The target, a calcium-binding protein: MTERDEEREERIKMEIIVDAYTQDEQAMGWHIYLEEMMDFPFEVRCIDEQEVSPLEEGETVRVIGKPSSEPSLRQQFVTIEWNDREFGVPLSQLEPVEASADTEQAVADWHYWLER

The starting nanobody, numbered sequentially along its chain: QVQLQESGGGLVAAGGSLRLSCAASGNTDDVVVYGWYRQAPGKERELVASIFPGGGTGYADSVKGRFTISRDNAKNTVYLAMASLKPEDTAVYYCAAIDADSGFFFFLGESSFAYWGQGTQVTVSS

Folding the sequences together gives this model.
Amino acid sequence: MTERDEEREERIKMEIIVDAYTQDEQAMGWHIYLEEMMDFPFEVRCIDEQEVSPLEEGETVRVIGKPSSEPSLRQQFVTIEWNDREFGVPLSQLEPVEASADTEQAVADWHYWLER
Amino acid sequence: QVQLQESGGGLVAAGGSLRLSCAASGNTDDVVVYGWYRQAPGKERELVASIFPGGGTGYADSVKGRFTISRDNAKNTVYLAMASLKPEDTAVYYCAAIDADSGFFFFLGESSFAYWGQGTQVTVSS
Repeated sequence: MTERDEEREERIKMEIIVDAYTQDEQAMGWHIYLEEMMDFPFEVRCIDEQEVSPLEEGETVRVIGKPSSEPSLRQQFVTIEWNDREFGVPLSQLEPVEASADTEQAVADWHYWLER
Repeated sequence: QVQLQESGGGLVAAGGSLRLSCAASGNTDDVVVYGWYRQAPGKERELVASIFPGGGTGYADSVKGRFTISRDNAKNTVYLAMASLKPEDTAVYYCAAIDADSGFFFFLGESSFAYWGQGTQVTVSS
């Protein structure tokens, strides 16, 4: 259960999904915000195993970017380096490891949005 | 082209075990991901397990700890070992594959899988 965070709620409403009335408009707002705020590359740790991803809980990998378009209206993906290949994986399964403040805020905002 | 053929389905009592096999033939060197989907009557198909190059695996929450995906590259065969089966696991199970021609970036959605088997029925009785 995620406690309500008024600063994050304000940021989401007034910056991320401002004037977004449909699910696809909200997804685009998130895509733009996350791509602009995250400082690629950065390291992450997998915190949740998912059927769409090869990552194991606790595994660390490097995020190198974001895809140019999102495969889902309900998930945001990032591009990782894994076994000499590039894959798109859900941001929801990742947490930053010693990333910039802007990167950590952006990822935390996304996790907050998914859990509310 | 890749051809996939499932086998090993059947009727099993709740709490039992079953192992599905997926024999792959054709241009199998081009396959990068294998997945097992299932479809219960009246429901949409869902991905339950995936196996990636290098051996990474993923599982849906509903099957974690009970199902294991594996592959035998010498036999070009992918397996789904199912244990502690429940009536809600009753479904047609499909083997599916993504090939390397999907490009440099991909994510796992049903539309990403280019090759599908015919399906094998698993029925779990109470």

The site combined an acidic target loop around Glu51 with a hydrophobic surface including Pro54, Pro67, Phe77, Trp82 and Phe87. The binder's CDR2 and nearby framework met the loop, while CDR3 lay across the target's Phe87 and Gly88. All structures here were computed, so every effect on binding is a prediction rather than a measurement.

The first design combined p.Pro53Glu in CDR2 with p.Ala100Gly and p.Gly109Leu in CDR3, and predicted affinity rose. Where proline had only grazed the target, Glu53 formed a salt bridge with its Arg85 and a backbone hydrogen bond to its Asn83. Leu109 reached the target's Pro71, while Gly100 hardly engaged. Either charge pairing or added hydrophobic contact could have helped, and all three mutations entered the baseline, the best design so far.

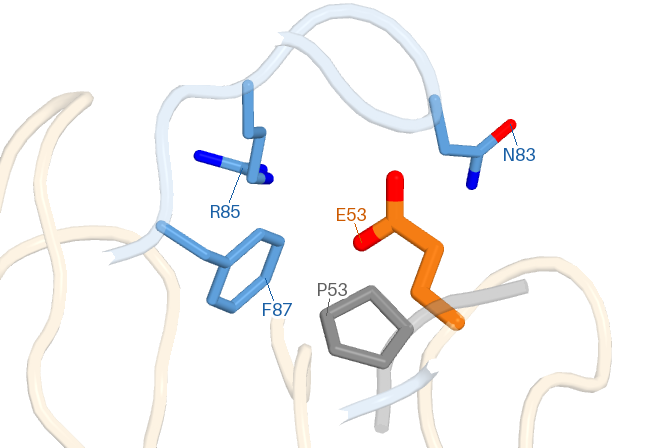
The p.Pro53Glu mutation beside target Asn83, Arg85 and Phe87, with the old side chain gray, the new one orange and target residues blue. These views use one predicted model apiece and draw its polar contacts as dashes; the text follows the consensus of the predictions, so the two can differ.

With p.Phe52Tyr in CDR2 and p.Gly103Gln in CDR3, predicted affinity fell. Tyrosine kept phenylalanine's contacts with the target's Ser53, Pro54, Trp82 and Phe87, and binder position 103 had no lasting contact before or after. The contacts did not explain the loss, and the baseline stood.

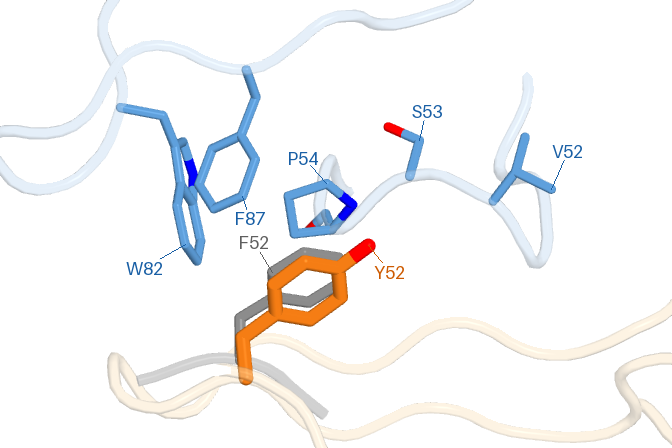
The p.Phe52Tyr mutation among target Ser53, Pro54, Trp82 and Phe87.

Next came p.Phe105Ser and p.Phe107Met in CDR3, a pair superior by the score. Binder residue 105 moved from the target's Phe87 to its Glu86. Met107 kept the ring's contacts with target Pro67 and Phe77 but exchanged Pro71 for Gly88. Both were carried forward, although this design alone could not separate their effects.

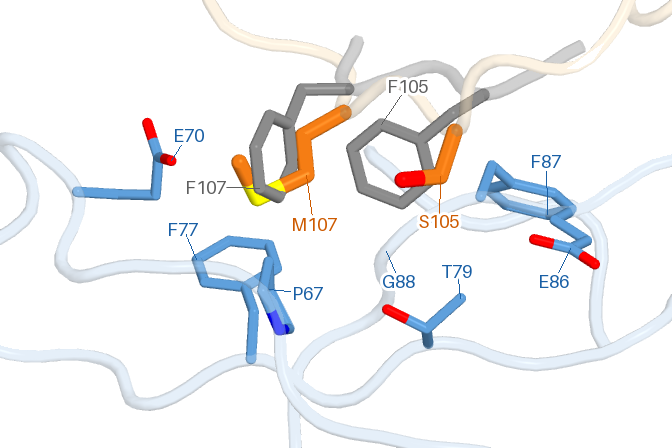
The p.Phe105Ser and p.Phe107Met mutations near target Pro67, Phe77, Glu86 and Phe87.

Predicted affinity was lower with p.Gly54Lys in CDR2 and p.Leu109His. Glycine had merely brushed the target's Asn83, whereas Lys54 lay against its Trp82 and Asn83 and formed a salt bridge with its Asp84. His109 stayed on target Pro71 and added a hydrogen bond to its backbone. Polar groups must shed water to make such bonds, which may have outweighed the gain. Neither mutation was kept.

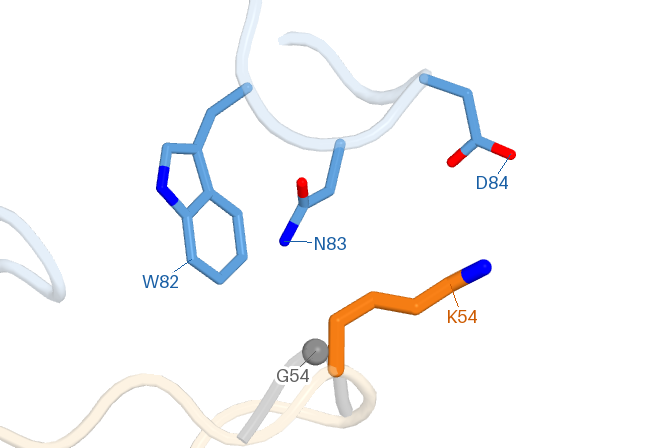
The p.Gly54Lys mutation beside target Trp82, Asn83 and Asp84.

Three CDR2 mutations, p.Phe52Met, p.Gly54Ser and p.Tyr59Arg, sent predicted affinity down sharply and were discarded. In the baseline, Phe52 had rested among the target's Pro54, Trp82 and Phe87, Gly54 had skimmed its Asn83, and Tyr59 had paired backbones with its Glu51. The variant could not be placed reliably, so losing the ring at position 52 was only a plausible cause.

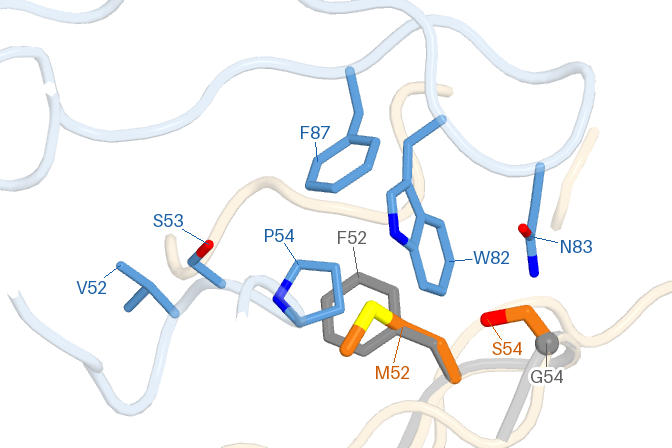
The p.Phe52Met and p.Gly54Ser mutations, laid onto the earlier pose, near target Pro54, Trp82, Asn83 and Phe87.

The single reversion p.Met107Phe was inferior by the score. The ring touched the target's Pro67, Phe77 and Gly88, as methionine had, and added Pro71, but the binder's Ser105 lost its contact with target Glu86. A flexible side chain perhaps fitted this hydrophobic patch better than a rigid ring. Met107 stayed.

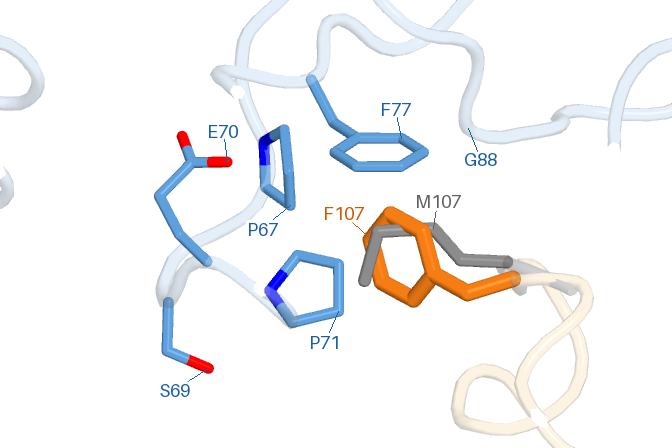
The p.Met107Phe mutation among target Pro67, Pro71, Phe77 and Gly88.

The single reversion p.Ser105Phe raised predicted affinity. Serine had touched only the target's Glu86, while phenylalanine also covered its Pro67, Thr79, Phe87 and Gly88, probably burying more nonpolar surface. Elsewhere, binder Lys64 regained a salt bridge with target Asp48. Phe105 joined the baseline. Together, the two reversions suggested that methionine had driven the earlier paired gain despite the serine.

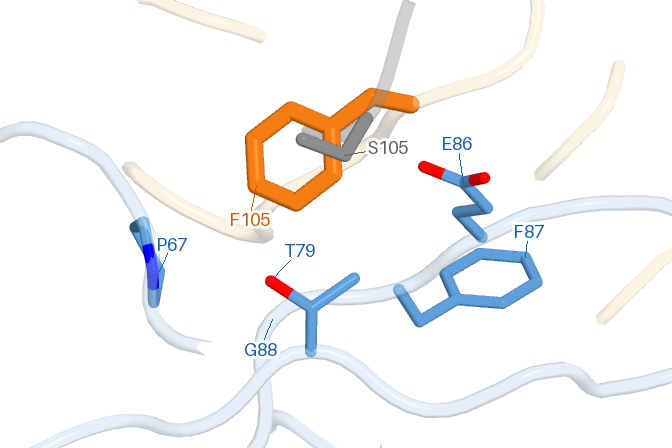
The p.Ser105Phe mutation against target Pro67, Thr79, Glu86, Phe87 and Gly88.

A large fall in predicted affinity followed p.Phe52Ser with p.Phe104Gly in CDR3, and no trustworthy pose emerged. Serine was presumably too small to fill Phe52's place beside the target's Trp82 and Phe87. Glycine may also have loosened CDR3 where Phe104 had paired backbones with target Glu86. The baseline was retained.

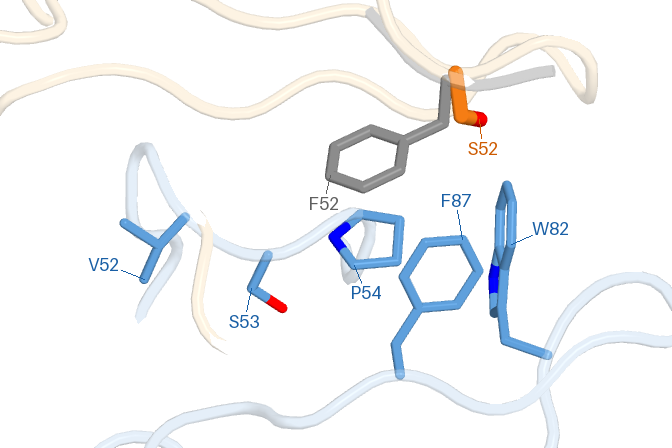
The p.Phe52Ser mutation, laid onto the earlier pose, near target Pro54, Trp82 and Phe87.

The design with p.Gly58Asn in CDR2, p.Phe105Leu and p.Leu109Arg was far inferior by the score and was dropped. Asn58 made backbone hydrogen bonds to the target's Ser53 and Leu55, where glycine had hardly touched the loop, and Arg109 traded target Pro71 for a salt bridge with Glu70. However, Leu105 no longer reached target Thr79 or Gly88, and binder Tyr59 lost its backbone pairing with target Glu51. The new polar contacts apparently could not compensate.

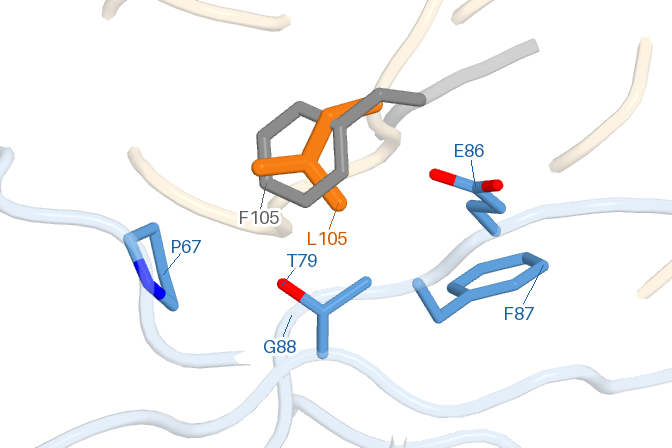
The p.Phe105Leu mutation near target Pro67, Thr79, Phe87 and Gly88.

Combining p.Gly56Ser in CDR2 with p.Phe106Trp and p.Leu109Val in CDR3 gave much lower predicted affinity. Ser56 sat closer than glycine to the target's Pro54 and Trp82, Trp106 preserved the backbone bonds to its Glu86 and Gly88, and Val109 still met its Pro71. These local contacts explained little, though more distant ones faded, including binder Val32 against target Phe87. None of the mutations was adopted.

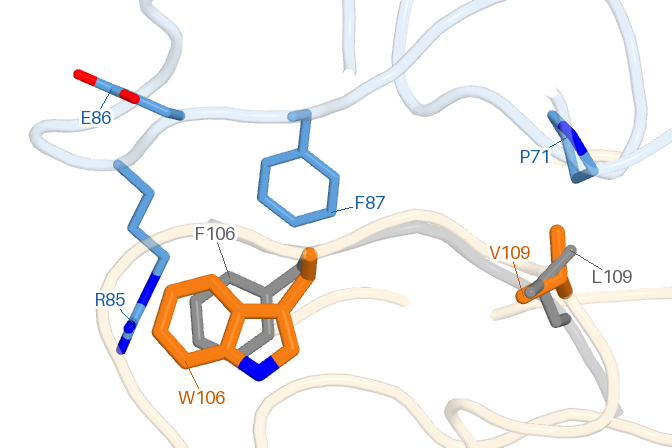
The p.Phe106Trp and p.Leu109Val mutations near target Pro71, Arg85, Glu86 and Phe87.

Under p.Gly58Val and p.Phe104Lys, predicted affinity fell steeply, leaving the baseline in place. Lys104 kept the backbone bond to the target's Glu86. Val58 pressed against its Glu51 and Pro54, while binder Leu47 lost target Glu51 and Val52, and binder Asp61 approached the like-charged Glu51. A branched side chain in glycine's place may have disturbed the fit along this acidic loop.

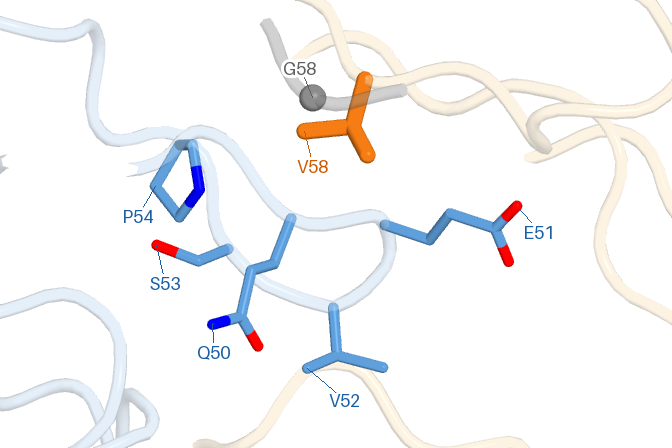
The p.Gly58Val mutation beside target Glu51, Ser53 and Pro54.

The pair p.Glu53Asp and p.Leu108Gly, the latter in CDR3, was also compared with the baseline and was much inferior by the score. Aspartate preserved the salt bridge with the target's Arg85, but Gly108 nearly lost the contact leucine had made with its Val52, and binder Leu47 lost that valine too. Uncovering this hydrophobic spot seemed the likelier cost. Both mutations were set aside.

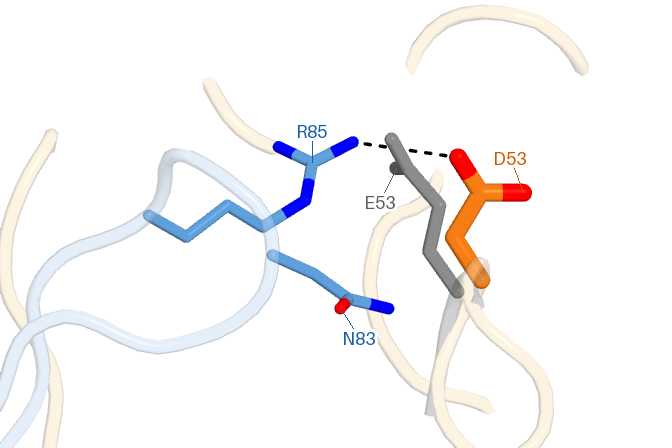
The p.Glu53Asp mutation beside target Asn83 and Arg85.

With p.Met107Tyr and p.Leu108Phe, predicted affinity was far lower, and neither was retained. Met107 had lain against the target's Pro67, Pro71 and Phe77, and Leu108 against its Val52. Two adjacent rings may have crowded these surfaces, but the modeled pose was too uncertain to show it.

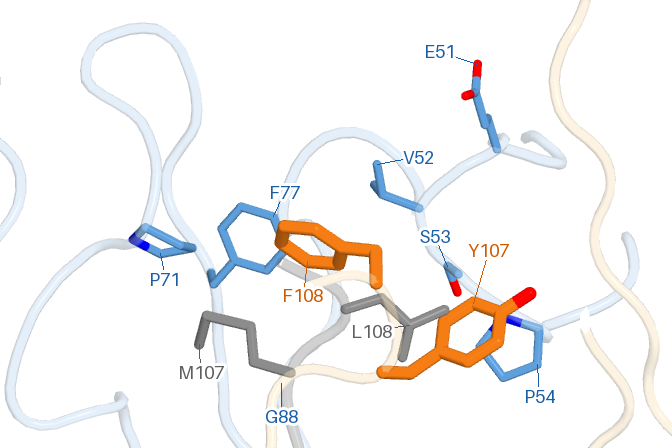
The p.Met107Tyr and p.Leu108Phe mutations near target Val52, Pro71, Phe77 and Gly88.

Two CDR2 prolines, p.Glu53Pro and p.Gly56Pro, lifted predicted affinity. Pro53, the starting residue, gave up the salt bridge but lay against the target's Arg85 and made a backbone hydrogen bond to its Asn83. Pro56 settled onto target Pro54 and Trp82, which glycine had only skimmed. Proline offers a nonpolar ring and restricts the backbone, so better packing or a stiffer loop could have contributed. The pair entered the baseline, with neither tested alone.

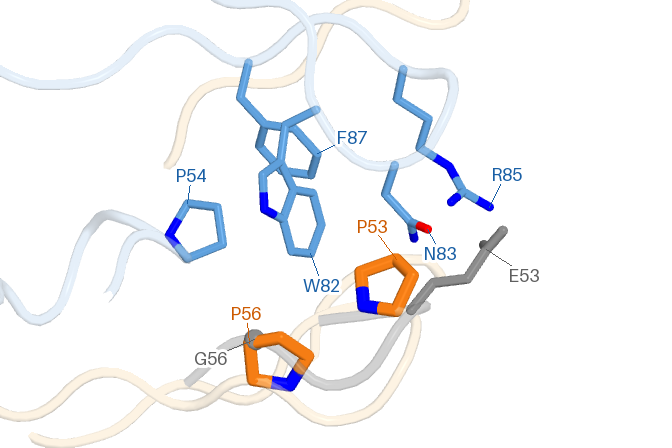
The p.Glu53Pro and p.Gly56Pro mutations near target Pro54, Trp82, Asn83 and Arg85.

Introducing p.Val33Tyr in CDR1 with p.Leu108Lys made predicted affinity fall a long way. Tyr33 lost valine's faint contact with the target's Phe87, and Lys108 left its Val52, a poor partner for a charged side chain. The pose shifted, separating binder Phe52 from target Trp82 and binder Phe105 from target Thr79 and Glu86. The design was not kept.

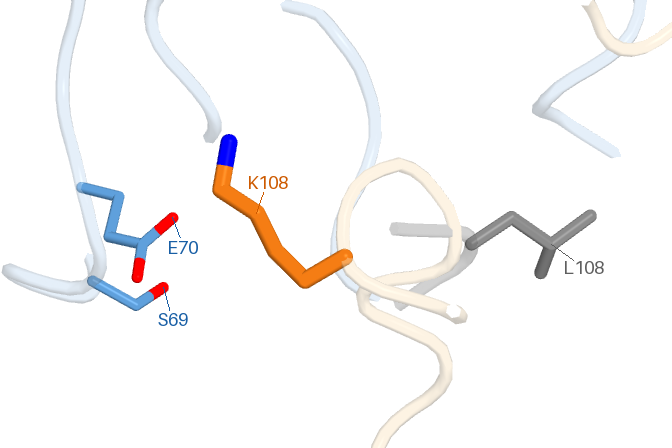
The p.Leu108Lys mutation, with the old binder laid onto the new pose, near target Ser69 and Glu70.

The combination of p.Val33Met and p.Gly58Lys proved inferior by the score. Met33 found no lasting partner. Lys58 stretched along the target's acidic loop and formed a salt bridge with its Glu56, but binder Phe52 lost target Trp82 and binder Pro56 lost target Pro54. The long side chain may have displaced the CDR2 packing, and the baseline held.

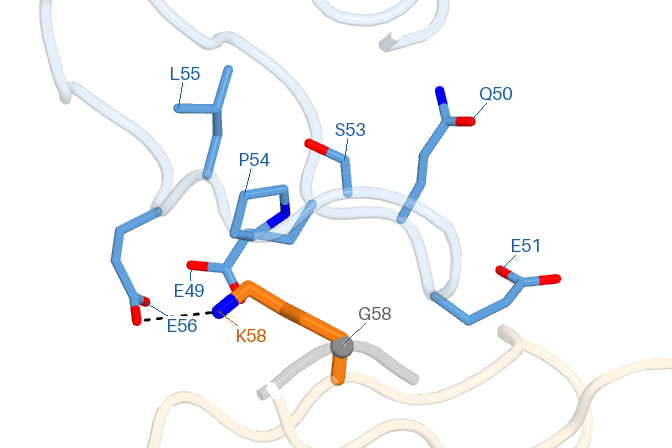
The p.Gly58Lys mutation along target Glu49, Glu51, Pro54, Leu55 and Glu56.

With p.Phe52Lys and p.Thr57Asn in CDR2, predicted affinity dropped markedly, and the model found no dependable pose. Thr57 had only grazed the target's Ser53, so the likelier cause was a charge replacing Phe52 among its Pro54, Trp82 and Phe87. Neither mutation was carried forward.

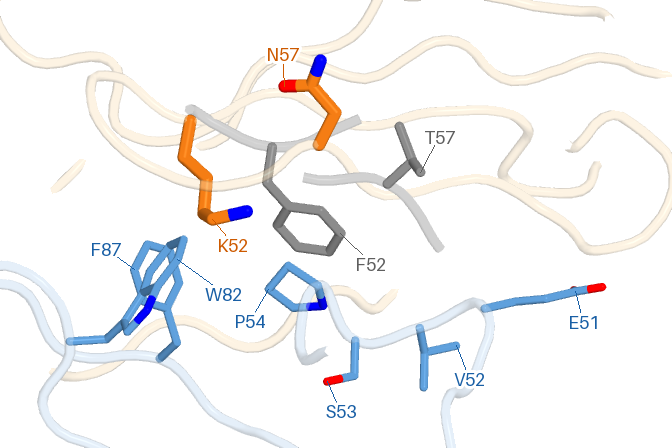
The p.Phe52Lys and p.Thr57Asn mutations near target Ser53, Pro54, Trp82 and Phe87.

The best design overall was the baseline with both CDR2 prolines. It differed from the start by p.Gly56Pro, p.Ala100Gly, p.Phe107Met and p.Gly109Leu, had far higher predicted affinity, and was modeled with a confident interface.

Its sequence: QVQLQESGGGLVAAGGSLRLSCAASGNTDDVVVYGWYRQAPGKERELVASIFPGGPTGYADSVKGRFTISRDNAKNTVYLAMASLKPEDTAVYYCAAIDGDSGFFFMLLESSFAYWGQGTQVTVSS

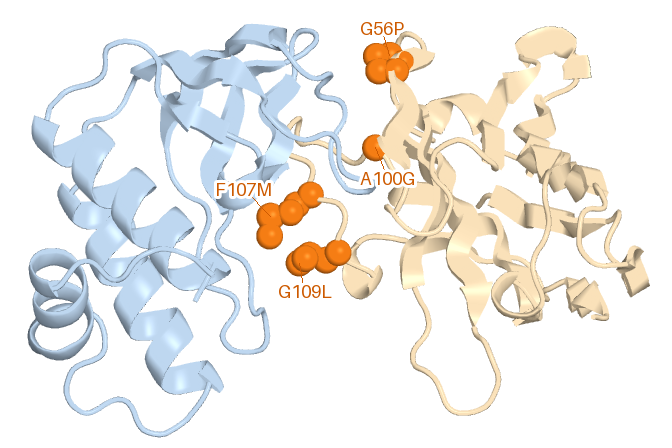
The final complex, with the target pale blue, the binder pale orange and side chains that differ from the start as orange spheres.

For this target, the predictions favored hydrophobic packing supported by backbone hydrogen bonds. The clearest preferences, from single mutations, were binder Phe105 over serine across the target's Pro67, Thr79 and Phe87, and Met107 over phenylalanine beside its Phe77. Combined mutations pointed less directly to keeping Phe52 against target Trp82 and Phe87, Leu108 against target Val52, a nonpolar Leu109, compact prolines at binder positions 53 and 56, and glycine at 58. The favored pose also paired the backbone of binder Tyr59 with target Glu51, and those of binder Phe104 and Phe106 with the target's Glu86 to Gly88 strand.

The predictions argued against replacing binder Phe52 or Leu108, enlarging Gly58, or adding salt bridges at the expense of packing. Although the target was rich in acidic residues, every design that introduced a lysine or arginine had lower predicted affinity than its baseline, though always alongside other mutations.